Researcher: The surface to cover on bacterial shikimate kinase is mostly helical, with a short loop at one edge. It mixes acidic, basic and greasy side chains. The binder is a 64-residue minibinder that lays two of its helices across it. The sequences are:

Target, shikimate kinase: MAEKRNIFLIGPMGAGKSTIGRQLAQMLGMEFIDSDAVIEERAGADIDWIFDLEGETGFRKREERIINELTQNQGVVLSTGGGSVLSKENRNVLSARGIVIYLETTVDKQFERTQRDKKRPLLQTENPRETLEALAKVRNPLYEEIADITLQTDEQSAKLVATHIIELIDNLQ
Starting binder: STPEDRVLFEVIAYLQDRFPGDPEAEKAIAFVESFTEEERKENFLPLLRYLVAMVDKKEAEAAQ

Co-folded model of the target and the binder:
Amino acid sequence: MAEKRNIFLIGPMGAGKSTIGRQLAQMLGMEFIDSDAVIEERAGADIDWIFDLEGETGFRKREERIINELTQNQGVVLSTGGGSVLSKENRNVLSARGIVIYLETTVDKQFERTQRDKKRPLLQTENPRETLEALAKVRNPLYEEIADITLQTDEQSAKLVATHIIELIDNLQ
Amino acid sequence: STPEDRVLFEVIAYLQDRFPGDPEAEKAIAFVESFTEEERKENFLPLLRYLVAMVDKKEAEAAQ
């Protein structure tokens, strides 16, 4: 019997990874997992609290362990945090263990979609738009490096985007 | 850590990963690291722009 491939969603916050990922998993009869949710569940704390207590280094070590574990599954749709690609180990396991879908969005769209969530730490900096631009500059090359499929999510519904992803995956075979 | 430091050190990590051993990149990183956390927060945008300019410079050099 054919082995089900994993599908890994990468991209910035505001790209719709969780919404599109849930829809995709439902349509394919696969399990949906959000790595950030697993990190919070295992830690018993929100990600921001983990950053406050353990710093970025502590958070990234937790993230690396969880992503390594989750990518050893079979037939899952995994949504990853926007900064997960900063880890070379994460890029290696994502690239090796599944089909990597980069959900691309612009900084303008990111900023528009995230303005309402004032609790996000990046929106608390002096110039949030310029912050997002800087992060895109250093993250986008890493997304592009491992992506098997890149897809702009624009104003499309999660169902339509998920349908396109399925078509694109079929074309890879 | 502060949100400012999270951003600044993400850009630093990118420079270290993509341009390891580059003397100019190492000097820029050391300069930013010489500030305290509070000083980096107070000078966030100038420091961010400084690091981003270094990324732009090194990527342009690598593309030649």
């Amino acid at each position: 019997m054919a082995e089900k491939r994993n599908i890994f969603l990468i991209g910035p916050m505001g790209a719709g990874k969780s919404t599109i990922g849930r829809q995709l998993a439902q349509m394919l009869g696969m399990e949906f997992i959000d790595s950030d949710a697993v990190i919070e569940e295992r830690a018993g704390a929100d990600i921001d609290w983990i950053f406050d207590l353990e710093g970025e280094t502590g958070f990234r070590k937790r993230e690396e362990r969880i992503i390594n574990e989750l990518t050893q599954n079979q037939g899952v749709v995994l949504s990853t945090g926007g900064g997960s690609v900063l880890s070379k180990e994460n890029r290696n396991v994502l690239s090796a263990r599944g089909i990597v879908i980069y959900l691309e969005t612009t900084v303008d769209k990111q900023f528009e979609r995230t303005q309402r969530d004032k609790k996000r730490p990046l929106l608390q900096t002096e110039n949030p738009r310029e912050t997002l631009e800087a992060l895109a500059k250093v993250r986008n090359p890493l997304y592009e490096e491992i992506a098997d499929i890149t897809l702009q999510t624009d104003e499309q519904s999660a169902k339509l985007v998920a349908t396109h992803i399925i078509e694109l995956i079929d074309n890879l075979q | 850590s502060t949100p400012e430091d999270r951003v600044l050190f993400e850009v630093i990590a990118y420079l270290q990963d993509r341009f390891p051993g580059d003397p100019e990149a190492e000097k820029a990183i050391a300069f930013v690291e010489s500030f305290t956390e509070e000083e980096r927060k107070e000078n966030f945008l100038p420091l961010l722009r400084y690091l981003v300019a270094m990324v732009d410079k090194k990527e342009a050099e690598a593309a030649q």

What holds them together at the outset?

Modeller: Everything here, structures and binding effects alike, comes from a prediction model, not from a laboratory test. In the model, the binder's first helix uses R6 to pair with the target's D48 and D52, E10 to pair with R139, and D17 to pair with R91. V7, V11 and Y14 supply nonpolar contact between them. The binder's third helix places F44 and L45 by the target's loop, L48 and V52 on A134, and R49 and D56 opposite E130 and K137.

Researcher: The first design makes three replacements: S to R at position 1, R to V at position 6 and V to W at position 11. What is at stake?

Modeller: S1 grazes the target's F51 and D52. R6 forms salt bridges with D48 and D52 and lies against F51 and P121, while V11 rests on V138. The result is a large predicted loss, and the model no longer places the binder with confidence, so no new contacts can be read. Removing R6's positive charge opposite two acids may contribute, but the three replacements cannot be separated.

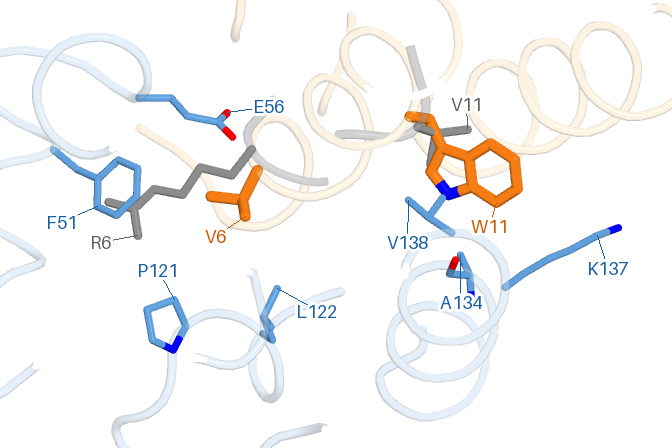
R6V and V11W on the binder (old side chains gray, new ones orange), near target residues F51, P121 and V138 (blue). These views use one predicted model apiece and draw its polar contacts as dashes; the discussion ignores those that don't recur across predictions.

Researcher: From the same parent sequence, take R to W at position 18, L to F at position 45 and D to R at position 56.

Modeller: R18 pairs with the target's E145, L45 covers E126 and N127, and D56 pairs with K137. Predicted affinity decreases sharply, again without a trustworthy placement. D56R would set a positive charge near the target's K137, a plausible source of repulsion, though the other two changes may matter as much.

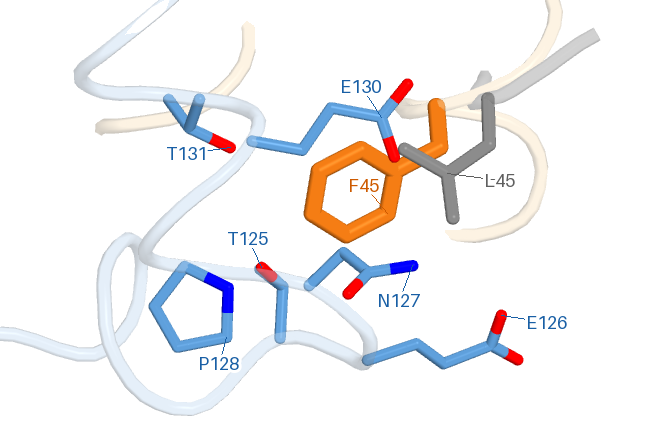
L45F on the binder, near the target's E126, N127 and E130.

Researcher: Now a single replacement: E to T at position 4.

Modeller: E4 sits against the target's T125. This design shows a plain predicted loss, smaller than the previous two. T4 only grazes T125, and the shorter side chain probably gives up some contact. Because nothing else changes, the effect belongs to this position.

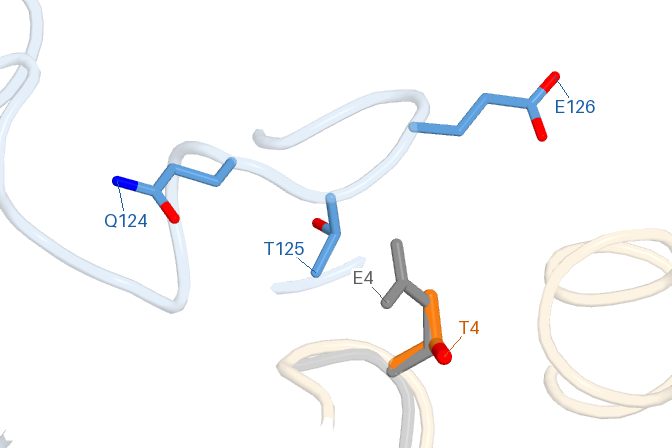
E4T on the binder, near the target's Q124, T125 and E126.

Researcher: Another single one, still on the starting sequence: V to I at position 11.

Modeller: V11 touches the target's V138. Here the model gives a clear predicted gain, so I11 enters the parent sequence. I11 keeps the V138 contact. Elsewhere, the backbone of S1 hydrogen-bonds with that of F51, and L48 now also reaches E130. The likely reason is size: isoleucine offers slightly more nonpolar surface to a nonpolar neighbor.

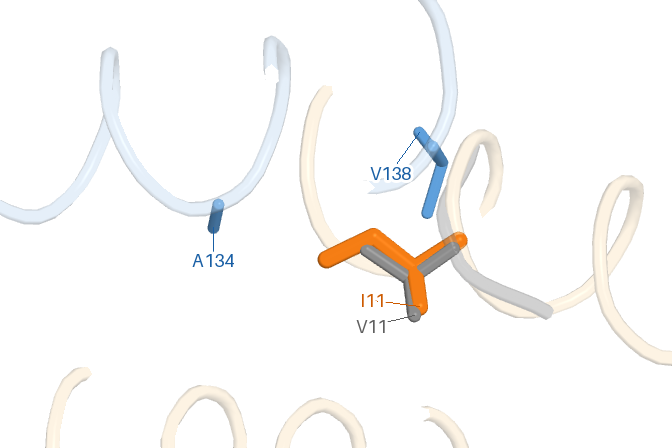
V11I on the binder, near the target's A134 and V138.

Researcher: With I11 in place, what about E to S at position 4, V to E at position 7 and L to K at position 48?

Modeller: E4 touches T125, V7 touches T131, and L48 lies over E130 and A134 of the target. Predicted affinity falls steeply, and the placement is too uncertain to give new contacts. Two nonpolar contact residues become charged, which probably costs nonpolar packing, but the share of each replacement is unknown.

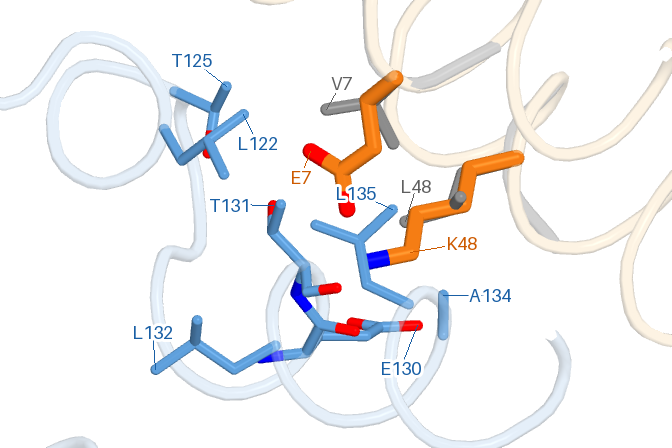
L48K and V7E, laid onto the earlier design's pose, near the target's T131, A134 and L135.

Researcher: The same parent sequence, with E to I at position 4, R to K at position 6 and L to I at position 45?

Modeller: E4 meets the target's T125, R6 lies on F51, and L45 covers E126 and N127. It is another large predicted loss with no reliable interface. These changes look mild, and K6 even keeps the positive charge, so loss of charge cannot be the explanation at position 6 here. The contacts do not show which replacement is responsible.

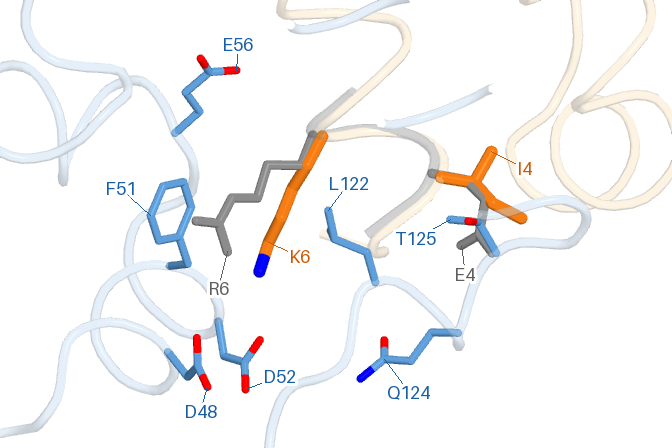
R6K and E4I on the binder, near the target's D48, F51 and T125.

Researcher: Next, E to P at position 4, K to E at position 27 and F to Y at position 44.

Modeller: E4 and F44 both touch the target's T125, and K27 has no steady contact with the target. The design earns a predicted gain, and all three replacements join the parent sequence. P4 merely brushes T125, and E27 still touches nothing. Y44 keeps T125, adds E126 and hydrogen-bonds to T131, while V7 extends to L135 and V55 to V138. Tyrosine's added polar group is a likely contributor, though it is not tested alone.

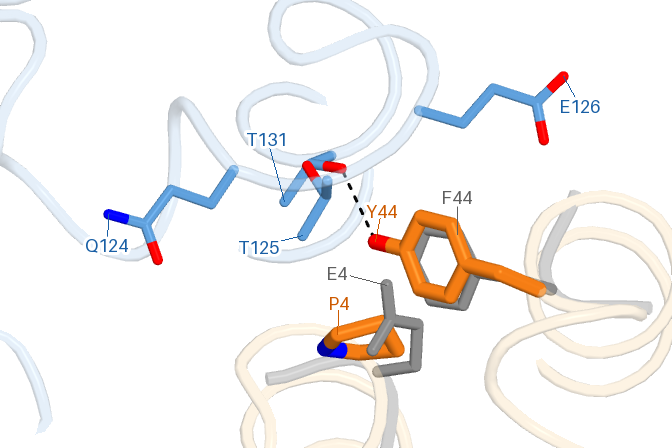
F44Y and E4P on the binder, near the target's T125, E126 and T131.

Researcher: On that new parent sequence, try S to F at position 1, E to M at position 10 and I back to V at position 11.

Modeller: S1 bonds to F51 through its backbone. E10 pairs with the target's R139 and touches L86 and L135, although the acidic E56 is close by. I11 rests on V138. The prediction is a severe loss, with no dependable placement. M10 cannot pair with R139, which may be part of the cause.

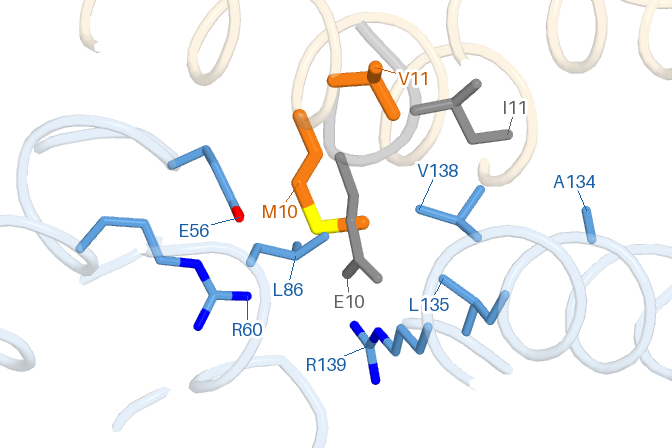
E10M and I11V on the binder, near the target's E56, L86, V138 and R139.

Researcher: And I to V at position 11 with R to Q at position 18 and Y to K at position 50?

Modeller: I11 lies on V138. R18 pairs with E145 and touches L142, but sits near the like-charged R91. Y50 has no steady target contact. Predicted affinity is essentially unchanged, so the parent sequence stays. V11 keeps V138, Q18 only skims R91 and L142, K50 touches nothing, and V55 loses V138. Losing the pairing with E145 may be offset by relief from R91, but the contacts do not settle it.

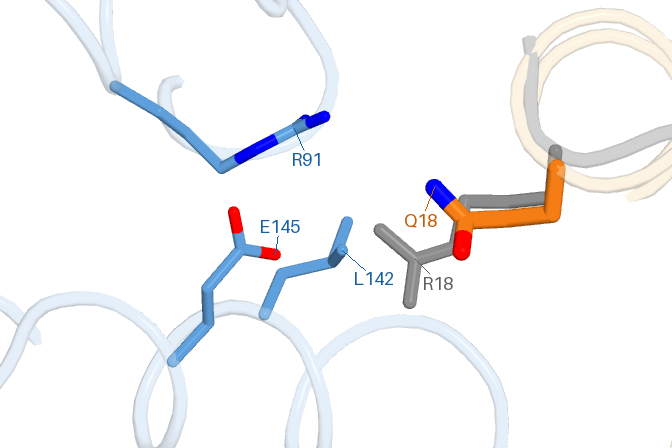
R18Q on the binder, near the target's R91, L142 and E145.

Researcher: What of P to N at position 3, P to F at position 4 and E to L at position 10?

Modeller: P3 rests on the target's P121 and Q124, P4 grazes T125, and E10 has the R139 pairing and the leucine contacts already described. The model predicts a heavy loss and no settled interface. L10, being uncharged, gives up the pairing with R139, one possible reason among three changes.

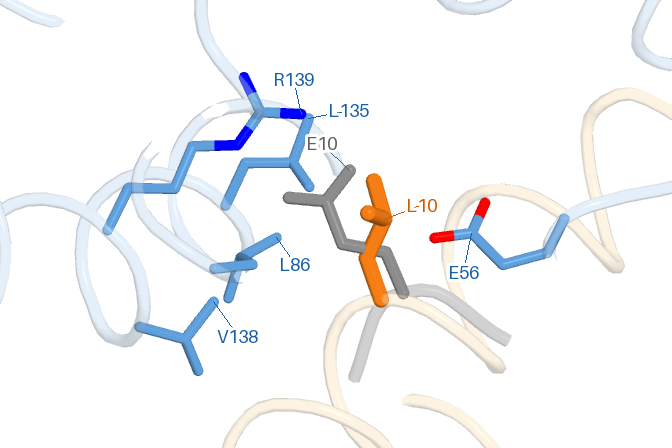
E10L on the binder, near the target's L86, L135 and R139.

Researcher: Perhaps a closer match in size: E to Q at position 10, with L to I at both 45 and 48.

Modeller: E10 still pairs with R139, L45 covers E126 and N127, and L48 covers E130 and A134. Even so, predicted affinity decreases greatly, and no new contacts can be trusted. Q10 is close to glutamate in size but lacks its charge, which may count against it. The two isoleucines keep the nonpolar character, so polarity does not explain any part they play.

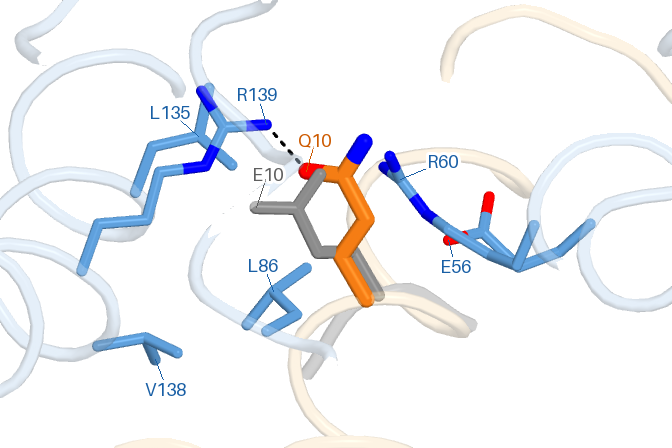
E10Q on the binder, near the target's E56, L135 and R139.

Researcher: Then V to T at position 7, E to S at position 10 and L to M at position 45.

Modeller: V7 touches T131 and L135, E10 pairs with R139, and L45 lies on E126 and N127. There is a large predicted loss, but this time the interface can be read. T7 keeps both contacts, and M45 keeps its own and adds E130. S10 hardly reaches its old neighbors, F9 moves onto E56, and R6 loses P121. The short, uncharged S10 is the likeliest weak point, though this is not isolated.

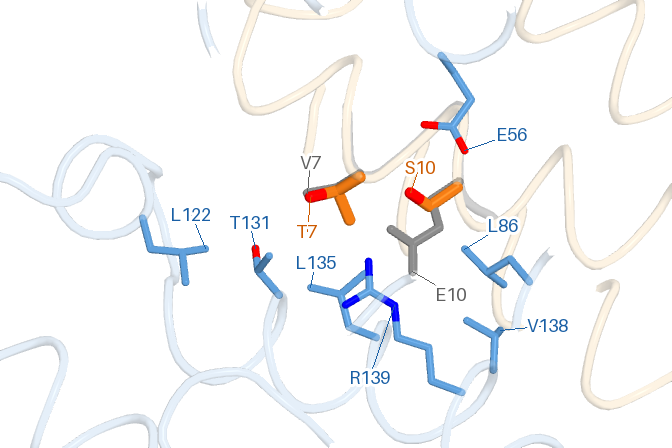
E10S and V7T on the binder, near the target's T131, L135 and R139.

Researcher: Same parent sequence: Y to N at position 14, Y to F at position 44 and L to A at position 45.

Modeller: Y14 covers V138 and L142. Y44 touches T125 and E126 and hydrogen-bonds to T131, and L45 covers E126 and N127. The outcome is a marked predicted loss. N14 bonds to the backbone of V138 but no longer reaches L142, F44 keeps only T125, and A45 touches nothing steadily. E59 gains a salt bridge with K137, while R6, V7 and E10 each lose a contact. Less side-chain surface probably explains much of this.

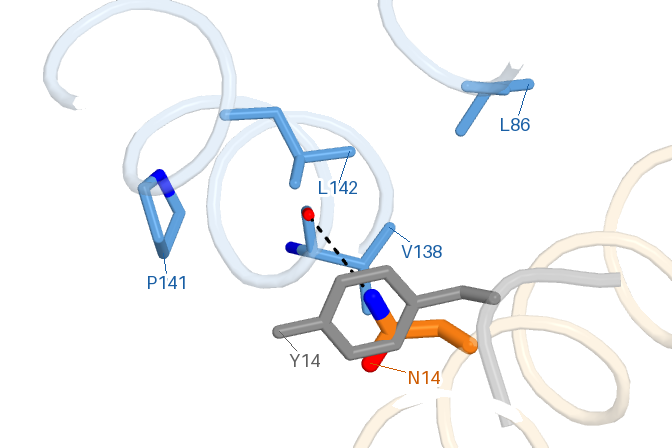
Y14N on the binder, near the target's L86, V138 and L142.

Researcher: How about P to L at position 3, R to E at position 6 and D to G at position 17?

Modeller: P3 touches P121 and Q124, R6 pairs with D48 and lies on F51 and P121, and D17 pairs with R91. Predicted binding drops severely. L3 contacts P121, L122 and T125, but E6 now sits near the like-charged D48, and G17 touches nothing. S1 also loses its bond with F51. Reversed charge at position 6 and the lost pairing at 17 are both plausible causes.

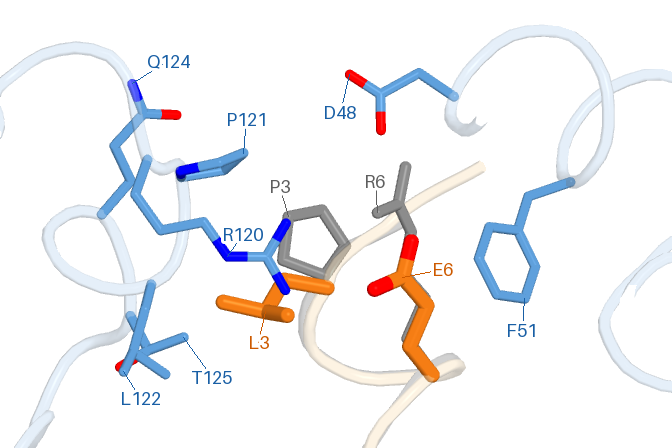
R6E and P3L on the binder, near the target's D48, F51 and P121.

Researcher: Return to R to Q at position 18 and Y to K at position 50, now keeping I11 and adding E to Q at position 39.

Modeller: R18 pairs with E145 but lies near R91, and neither E39 nor Y50 has a steady target contact. This design brings a predicted gain, and its three replacements enter the parent sequence. Q18 only skims R91 and L142, and Q39 and K50 remain clear of the target. Easing the R18–R91 repulsion may help, but the contacts leave most of the gain unexplained.

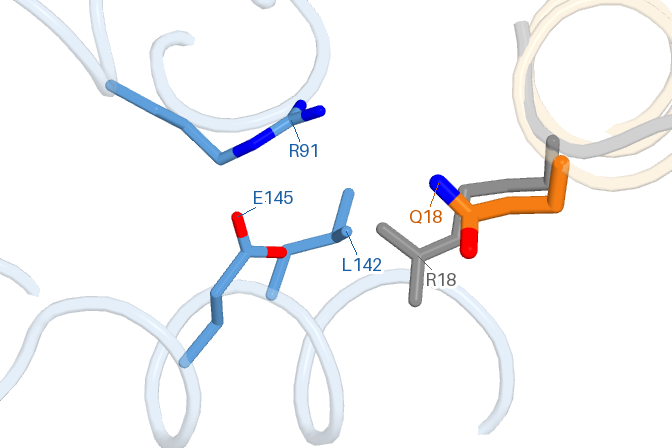
R18Q on the binder, near the target's R91, L142 and E145.

Researcher: On that updated parent sequence, R to Q at position 6, L to E at position 45 and D to Y at position 56?

Modeller: R6 pairs with D48 and touches F51, L45 covers E126 and N127, and D56 pairs with K137. A large predicted loss follows, with no confident arrangement to read. E45 would bring negative charge toward the target's E126, a likely problem, while Q6 and Y56 each give up a charge that had a partner.

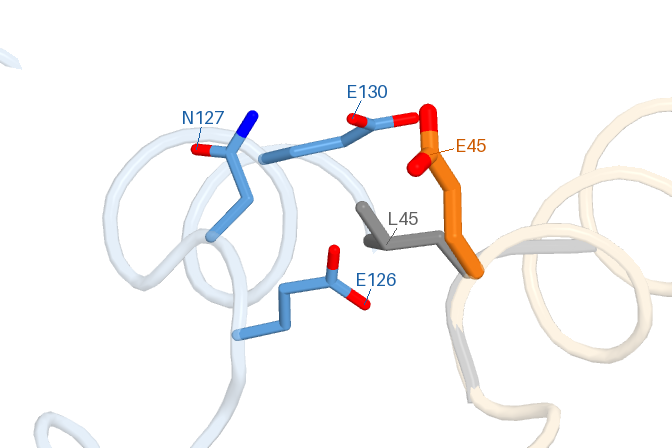
L45E, laid onto the earlier design's pose, near the target's E126, N127 and E130.

Researcher: Which sequence stands as the best overall?

Modeller: The parent sequence just before that last design, carrying P4, I11, Q18, E27, Q39, Y44 and K50. It shows a large predicted gain over the start.

Final binder: STPPDRVLFEIIAYLQDQFPGDPEAEEAIAFVESFTEEQRKENYLPLLRKLVAMVDKKEAEAAQ

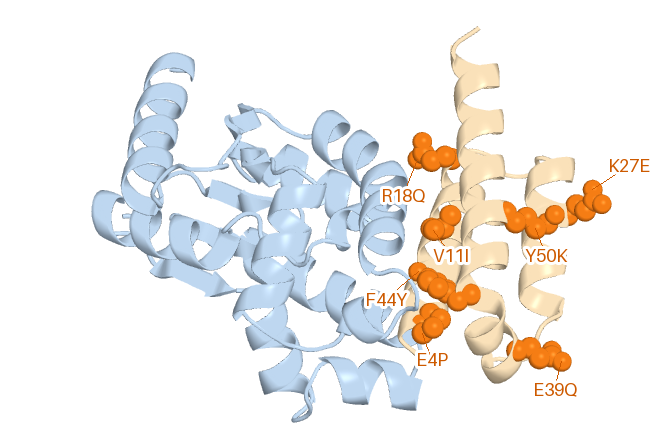
The whole final complex, with the target pale blue, the binder pale orange and the side chains that differ from the start as orange spheres.

Researcher: So what does this target want from a binder?

Modeller: The predictions favor charges matched to their partners: R6 facing D48, E10 facing R139 and R60, D17 facing R91, R49 facing E130 and D56 facing K137. Every design that changes R6, E10, D17 or D56 loses heavily, always alongside other replacements, so the evidence is suggestive. R49 is never varied. At position 6 even lysine appears in a losing design, so positive charge alone may not be enough.

Between the charges, the predictions favor nonpolar side chains: V7, I11 and Y14 on the first helix, L45, L48, V52 and V55 on the third. I11 has the firmest support, since it gains on its own. L45 appears only in losing combinations when changed, whether to F, I, M, A or E, so leucine is the safer choice. Y44 suits the loop edge, touching T125 and bonding to T131.

Position 4 is less clear. Threonine loses there on its own, yet proline sits in a gaining combination despite its slight contact. At position 18, glutamine is tolerated, while tryptophan appears only in a losing design. What to avoid is like charge against like, charge in the nonpolar positions, and several contact residues changed at once.